Nanobody substitutions against bacterial ribosomal protein uL18

The starting design is a 119-residue nanobody that sits across strands and loops of its target, bacterial large ribosomal subunit protein uL18. All structures and binding effects here are model predictions, so experiments might show something different.

Target: MGQNDKAARRQKIKLRSKTRGQGTAASPRLCVFRSVSQIYAQLVDDVNGATLLAVSSMAKENKELKGTKTEVSHTIGKQIGEKALAQGITKVIFDRNGFRYHGRVKALAEGAREAGLVF

Starting design: EVKLVESGGGLVQPGGSLRLSCAASGFTGSFISMGWYRQTPGKQRDLVADIDSDGLINYGDSVKGRFTISRDNTKNTVYLQMNSLKPEDTAVYYCARLTELGTIVTMQWGQGTQVTVSS

Predicted starting complex, target first:
């Protein structure tokens, strides 16, 4: 058991305490993912390890969405926000999953806020 | 559990080249995209290059024409050929992979590999 194992253990504990418990069923983590052509949003309950809601530009109901990638992203944000409110979820923890807060990610967040999510 | 192992980072002189690789293992679900992001201290991660399941590629503006992303036929390993390196390319380079199972999207990040461009 080398010195690197001790350092890695301390880092793991620190990361776990900072990220674990961020999302709950009452205030889930709004996760944004994107690929070259698509965008995905999910509400995650980190306590129970469950995804409460998922919306994406790949979903059947969204395949006919028109507009720029940014406009589509705004629509996806509105959709997950509306679905969250229908389930009584108002406050979320926004997680951009390492992506910059601009462009499509920002547009999704703005759509979610327009729908009524607070974050 | 998806694991991402980056390699190929290091110290290089301006104008030089490096080739990064990222091997993914432990798959569940369908491949969405895989790519490279970079981060300097105190800043957010920036897209470097991304390739999705359809083979569509997107590059960050600052690396277009200098960097080339490619993948092997199994879609399990991506490569980043970095040519004409500049000091502003100095960063930790992270591999990222998106996977979908059902409606649930998961994102995995590698631990990162340091690229340093200096005289």
């Amino acid at each position: 058991m080398g010195q690197n194992d001790k350092a890695a253990r301390r880092q793991k504990i620190k990361l776990r305490s900072k990220t674990r418990g961020q999302g709950t069923a009452a205030s889930p983590r709004l996760c944004v993912f994107r690929s070259v052509s698509q965008i995905y949003a999910q509400l995650v309950d980190d306590v129970n390890g469950a995804t409460l809601l998922a919306v994406s530009s790949m979903a059947k109901e969204n395949k006919e969405l028109k507009g720029t990638k940014t406009e589509v992203s705004h629509t996806i944000g509105k959709q997950i926000g509306e679905k969250a409110l229908a389930q009584g979820i108002t406050k979320v923890i926004f997680d951009r999953n390492g992506f910059r807060y601009h462009g499509r990610v920002k547009a999704l967040a703005e759509g979610a806020r327009e729908a009524g999510l607070v974050f | 559990e998806v694991k991402l192992v980056e390699s190929g980072g290091g110290l290089v002189q301006p104008g030089g080249s490096l080739r990064l690789s990222c091997a993914a293992s432990g798959f569940t679900g369908s491949f969405i995209s895989m790519g490279w992001y970079r981060q300097t201290p105190g800043k957010q991660r920036d897209l470097v290059a991304d390739i999705d399941s359809d083979g569509l590629i997107n590059y960050g503006d600052s690396v277009k024409g200098r960097f080339t992303i490619s993948r092997d036929n199994t879609k399990n390993t991506v490569y980043l050929q970095m040519n004409s390196l500049k000091p502003e390319d100095t960063a930790v380079y992270y591999c990222a992979r998106l996977t979908e199972l059902g409606t649930i999207v998961t994102m995995q990040w590698g631990q990162g590999t340091q690229v340093t461009v200096s005289s």

Numbering is sequential along each chain rather than by an antibody scheme, and residues belong to the binder unless marked as the target's. Of the three binding loops, CDR1 rests on target S35 and Y40, CDR2 gathers around target V36, and CDR3 lies along target F33, Y40, Q42 and T51. In the framework, Y37 meets target F99 and D46 forms a salt bridge with target R100.

1. Q: I32L+M107K changes CDR1's contact with target Y40 and a CDR3 contact with target F33 and F99. Is the binder predicted to become less sticky? A: Yes, far less, with no reliable placement on the target. Lysine's charge may suit the aromatic rings poorly, but the altered branching at position 32 could also matter.

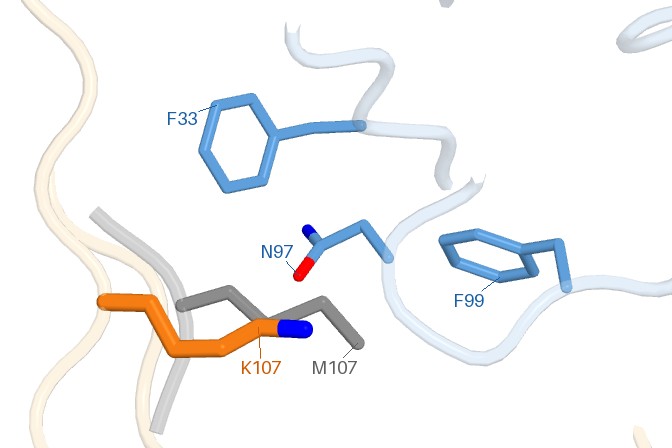
M107K is shown near target F33, N97 and F99, with the old side chain gray, the new one orange and target residues blue. These views use one predicted model apiece and draw its polar contacts as dashes; some don't hold up in repeat predictions, and the text doesn't count them.

2. Q: T103V replaces a CDR3 threonine that grazes target Q42 and A54. Would you expect it to destabilise the complex? A: No, predicted stability stays about the same, and the starting design is kept. Valine, similar in shape, makes the same light contacts, suggesting that the hydroxyl adds little. Elsewhere, D52 loses its hydrogen bond to target S37.

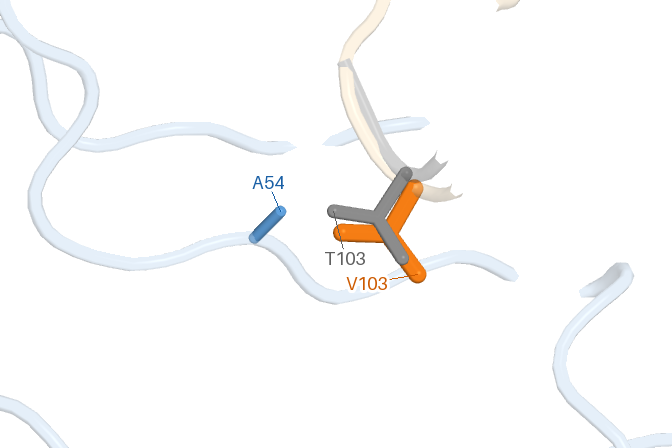
T103V is shown beside target A54.

3. Q: N58I+T103M alters a CDR2 residue resting on target V36 and the threonine near target Q42 and A54. True or false: it strengthens predicted binding. A: False; modelled binding gets much weaker, and no clear bound arrangement emerges. Both substitutions trade polar groups for hydrophobic ones, and their effects cannot be separated.

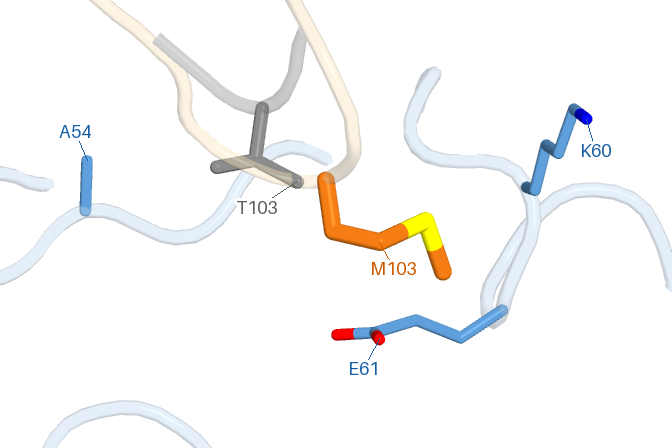
T103M is shown with target A54, K60 and E61.

4. Q: I32 lies against target Y40, and D50 in CDR2 against target V36. Does I32F+D50N reduce predicted affinity? A: Yes, computed affinity drops sharply, leaving the binder's position uncertain. The phenyl ring may crowd target Y40, or losing the aspartate's charge may be costly.

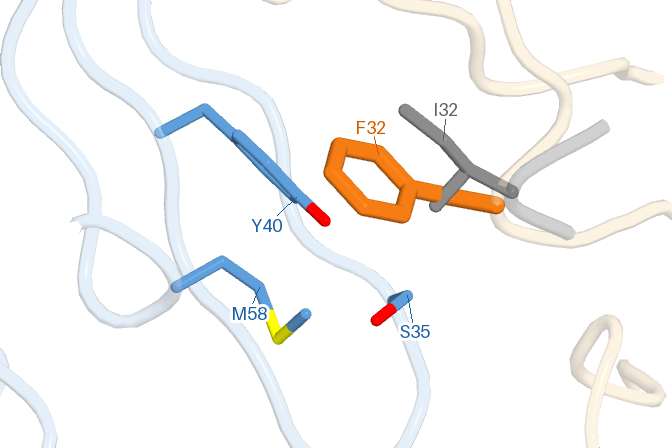
I32F is overlaid on the earlier design's pose, with target S35, Y40 and M58.

5. Q: L98Y replaces a CDR3 leucine that presses against target F33. Does the modelled binder become less sticky? A: Yes, it is predicted to be much less sticky, and it finds no convincing fit. The space beside target F33 is probably too tight for a larger, rigid ring with a polar tip.

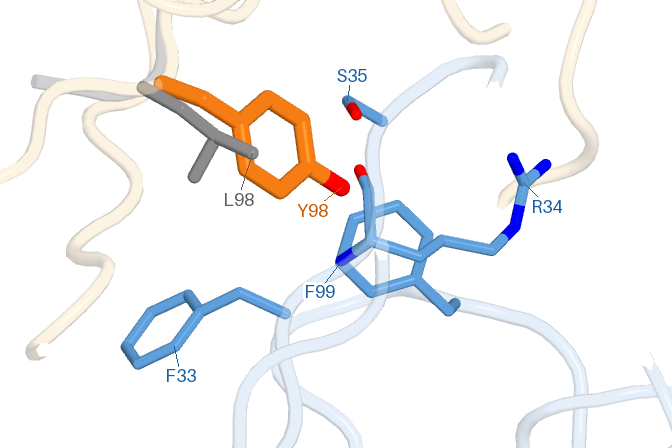
L98Y is overlaid on the earlier design's pose, with target F33, R34, S35 and F99.

6. Q: S30 in CDR1 has no lasting target contact, while N58 rests on target V36. Would you expect S30K+N58D to destabilise the complex? A: No, the complex is predicted to be stabilised, and this becomes the best design so far. D58 forms a salt bridge with target R34, while K30 finds no steady partner. The new charge pair plausibly outweighs D52's lost packing with target V36 and hydrogen bond to target S37, though neither substitution is tested alone.

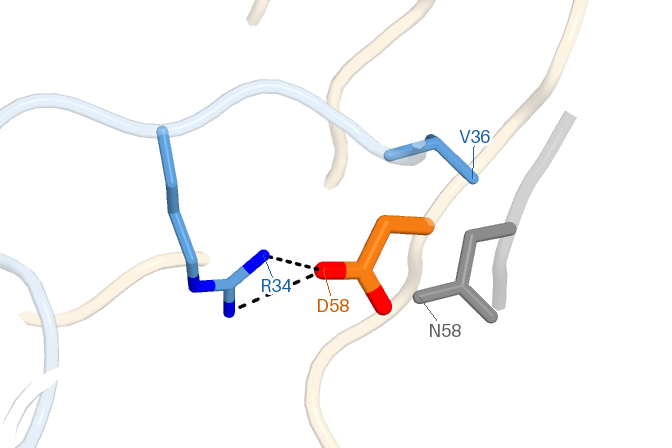
N58D is shown with target R34 and V36.

7. Q: D58F+L98I changes the partner of target R34 and the leucine on target F33. True or false: it strengthens predicted binding. A: False; computed binding is far weaker, with no dependable docking. Phenylalanine cannot keep the salt bridge, and isoleucine's branch near the backbone may also fit poorly.

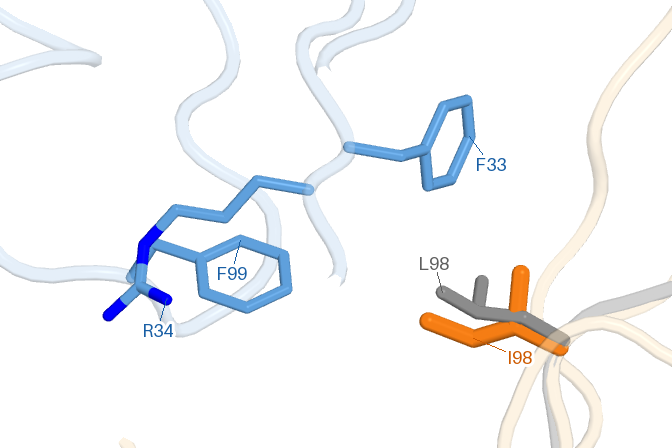
L98I is overlaid on the earlier design's pose, with target F33, R34 and F99.

8. Q: D52 in CDR2 now only brushes target S35, V36 and S37. V105 in CDR3 nestles against target F33 and Y40, and its backbone hydrogen-bonds to target Q42. Does D52S+V105A reduce predicted affinity? A: Yes, modelled affinity falls greatly, and the placement is unresolved. Alanine would cover less of the two rings, a plausible cause, although D52S also removes a charge.

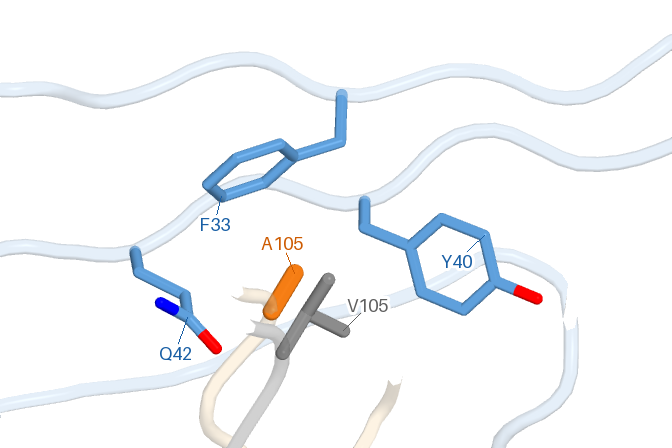
V105A is overlaid on the earlier design's pose, with target F33, Y40 and Q42.

9. Q: L56Y replaces a CDR2 leucine lying against target V36. Is this variant predicted to be less sticky? A: Yes, less sticky in the model. Tyrosine still meets target V36, so the contacts alone do not explain the loss.

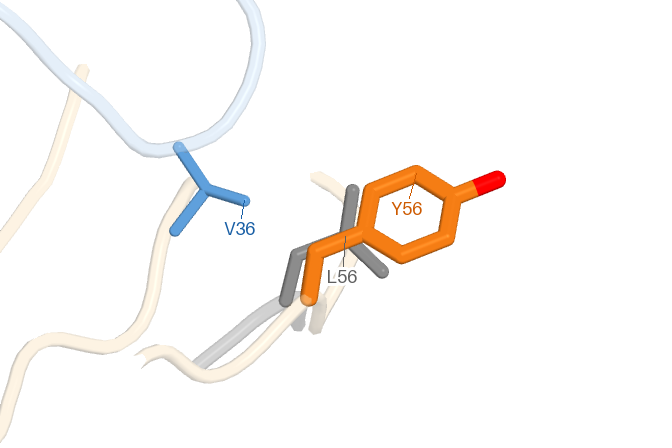
L56Y is shown beside target V36.

10. Q: I57 in CDR2 skims target V36, and L98 sits on target F33. Would you expect I57W+L98P to destabilise the complex? A: Yes, severe destabilisation is predicted, with no trustworthy bound structure. Proline may distort CDR3 and give up leucine's packing, though the bulky tryptophan could contribute.

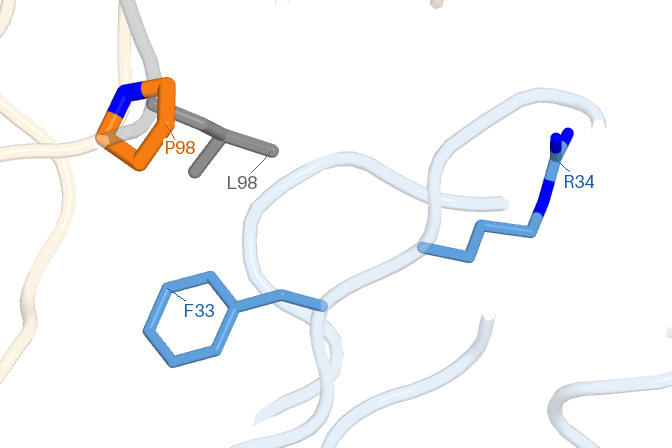
L98P is overlaid on the earlier design's pose, with target F33 and R34.

11. Q: M107N replaces the CDR3 methionine touching target F33. True or false: it strengthens predicted binding. A: False; modelled binding gets weaker. Asparagine still reaches target F33, but a short polar amide is probably a poorer partner for the ring than flexible, hydrophobic methionine.

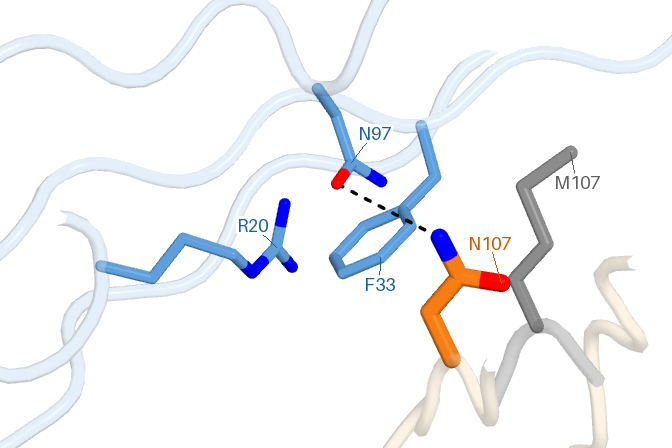
M107N is shown with target R20, F33 and N97.

12. Q: I32 contacts target Y40, and I104 in CDR3 contacts target T51. Does I32M+I104T reduce predicted affinity? A: Yes, computed affinity decreases steeply, and the binder has no well-defined position. One isoleucine gives way to a longer side chain and the other to a smaller, polar one; either could loosen packing against the target's strands.

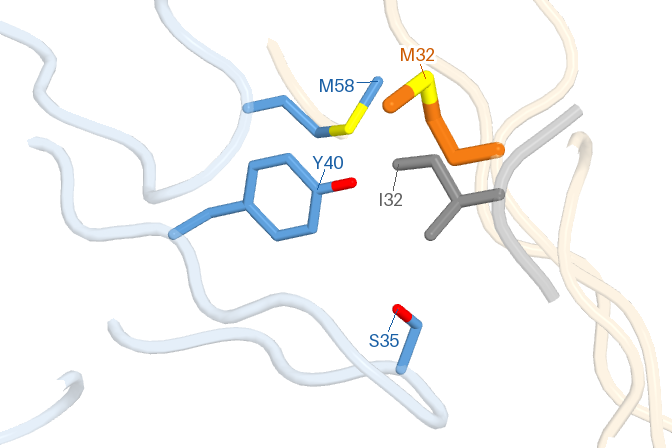
I32M is shown with target S35, Y40 and M58.

13. Q: V105R+M107Y changes two CDR3 residues on target F33, with V105 also meeting target Y40 and Q42. Does the modelled binder become less sticky? A: Yes, it is predicted to be far less sticky, without a credible fit. Two larger side chains, one charged, may overfill the space above this aromatic patch.

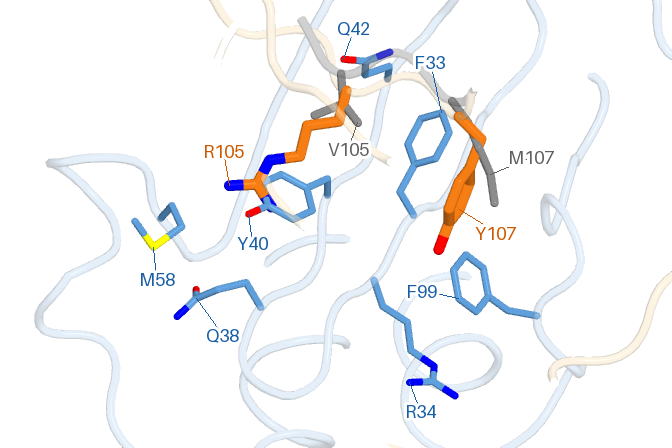
V105R+M107Y is overlaid on the earlier design's pose, with target residues including F33, Y40, Q42 and F99.

14. Q: E100L replaces a CDR3 glutamate with no consistent target contact. Would you expect it to destabilise the complex? A: No, strong stabilisation is predicted, and E100L joins the best design so far. Leucine has no consistent contact either, but in the framework D46 gains a salt bridge with target R96, and L47 a backbone-to-backbone hydrogen bond with target G98. The effect seems indirect, perhaps through a change in how CDR3 settles and seats the binder.

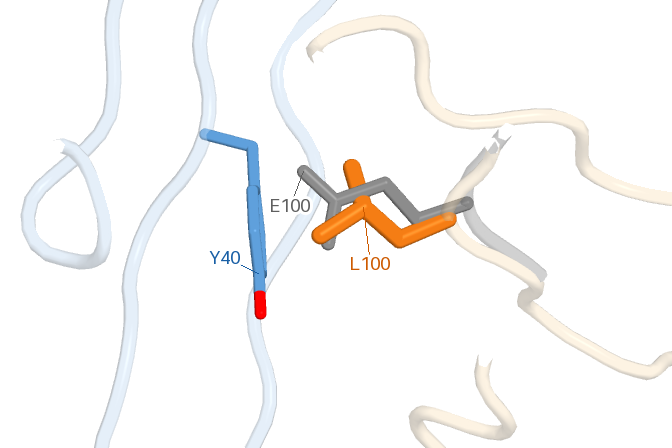
E100L is shown with target Y40.

15. Q: D54K+I57T alters two CDR2 residues, the first without a steady target partner and the second just grazing target V36. True or false: it strengthens predicted binding. A: True, modelled binding improves, and both substitutions are carried forward. K54 still lacks a partner and T57 still grazes target V36, so the contacts do not explain the gain or single out either substitution.

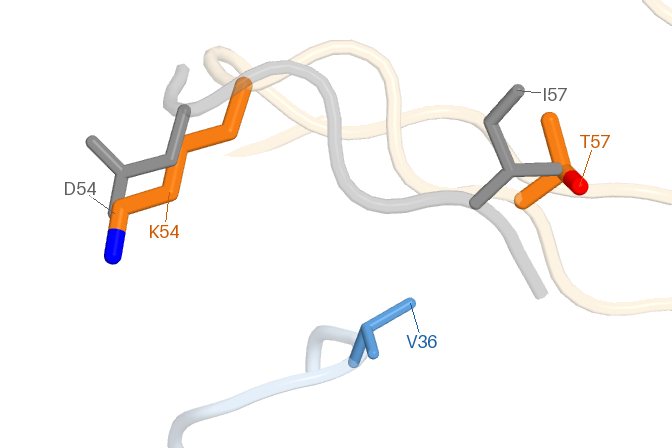
D54K+I57T is shown with target V36.

16. Q: L98I, now alone, replaces the leucine against target F33. Does it reduce predicted affinity? A: Yes, computed affinity decreases. Isoleucine leans on target F99 instead of target F33. Since the two side chains are isomers, shape appears to matter here beyond hydrophobicity.

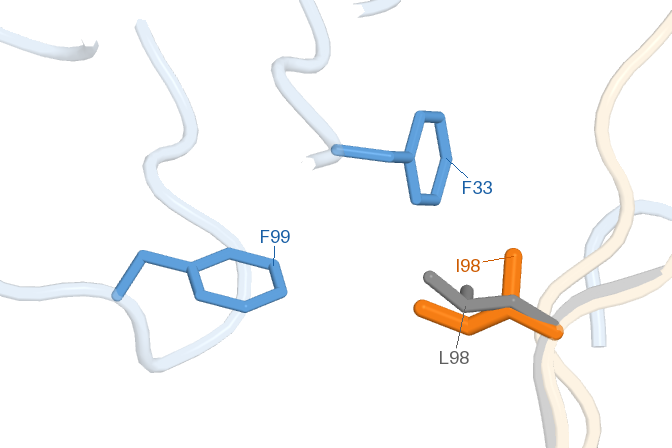
L98I is shown with target F33 and F99, the old binder overlaid on the new pose.

17. Q: I32M, also alone, replaces the CDR1 isoleucine on target Y40. Is the binder predicted to become less sticky? A: Yes, much less sticky in the model. Methionine meets target M58 instead, and the binder shifts. D50 and D52 gain packing against target V36, and D50 hydrogen-bonds to its backbone, but Y37 and L47 lose their contacts with target G98, and D46 its salt bridge with target R96. Compact, branched isoleucine probably helps hold the orientation that these framework contacts need.

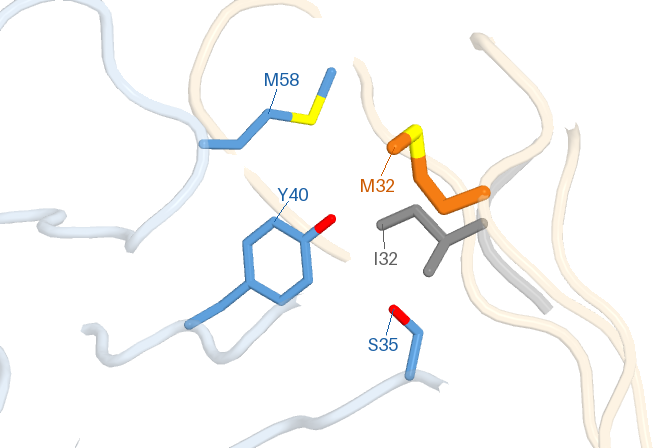
I32M is shown near target S35, Y40 and M58.

18. Q: S33 in CDR1 lightly touches target R34 and S35, as D52 does target S35, V36 and S37. Would you expect S33Y+D52I to destabilise the complex? A: Yes, a large loss of stability is predicted, and no reliable arrangement remains. There may be little room for bulkier side chains beside this target loop, though either substitution could be responsible.

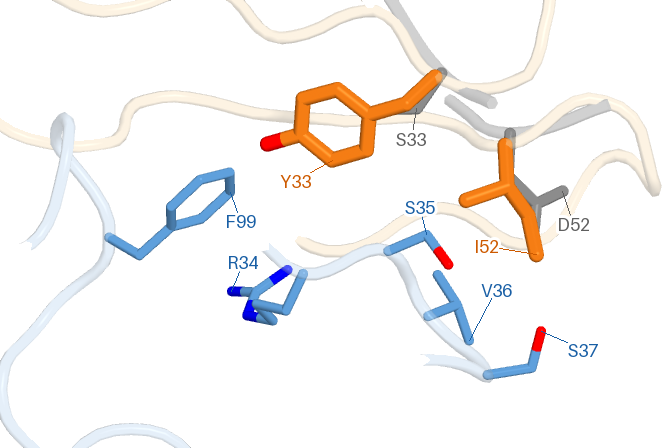
S33Y+D52I is overlaid on the earlier design's pose, with target R34, S35, V36, S37 and F99.

The best design overall comes from trial 15. It carries S30K+D54K+I57T+N58D+E100L and is predicted to bind far better than the starting design.

Final design: EVKLVESGGGLVQPGGSLRLSCAASGFTGKFISMGWYRQTPGKQRDLVADIDSKGLTDYGDSVKGRFTISRDNTKNTVYLQMNSLKPEDTAVYYCARLTLLGTIVTMQWGQGTQVTVSS

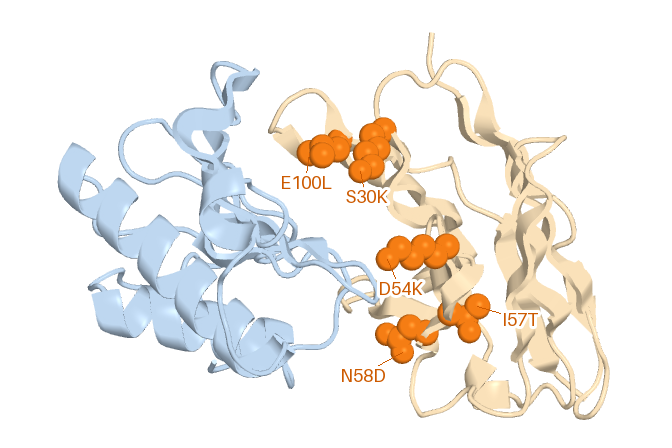
The whole final complex shows the target in pale blue and the binder in pale orange, with side chains that differ from the start as orange spheres.

The predictions favor a binder that covers target F33 and Y40 with closely fitting, nonaromatic hydrophobic side chains: I32, L98, V105 and M107. Single substitutions support isoleucine at 32, leucine at 98 and methionine at 107, while the evidence for V105 comes only from paired changes. Alongside, I104 meets target T51 and L56 meets target V36, where leucine fares better than tyrosine.

Around this core, the favored design pairs acidic side chains with the target's arginines: D58 with target R34, D46 with target R96 and D61 with target R100. The framework also supplies Y37 against target G98 and F99, and hydrogen bonds from Q44 to target R96 and from the L47 backbone to target G98. Negative charge seems useful where it has a partner; at position 100, which has none, leucine is strongly preferred to glutamate. The predictions argue against adding bulk, polarity or charge to the hydrophobic core, and even swaps as conservative as I32M and L98I are best avoided.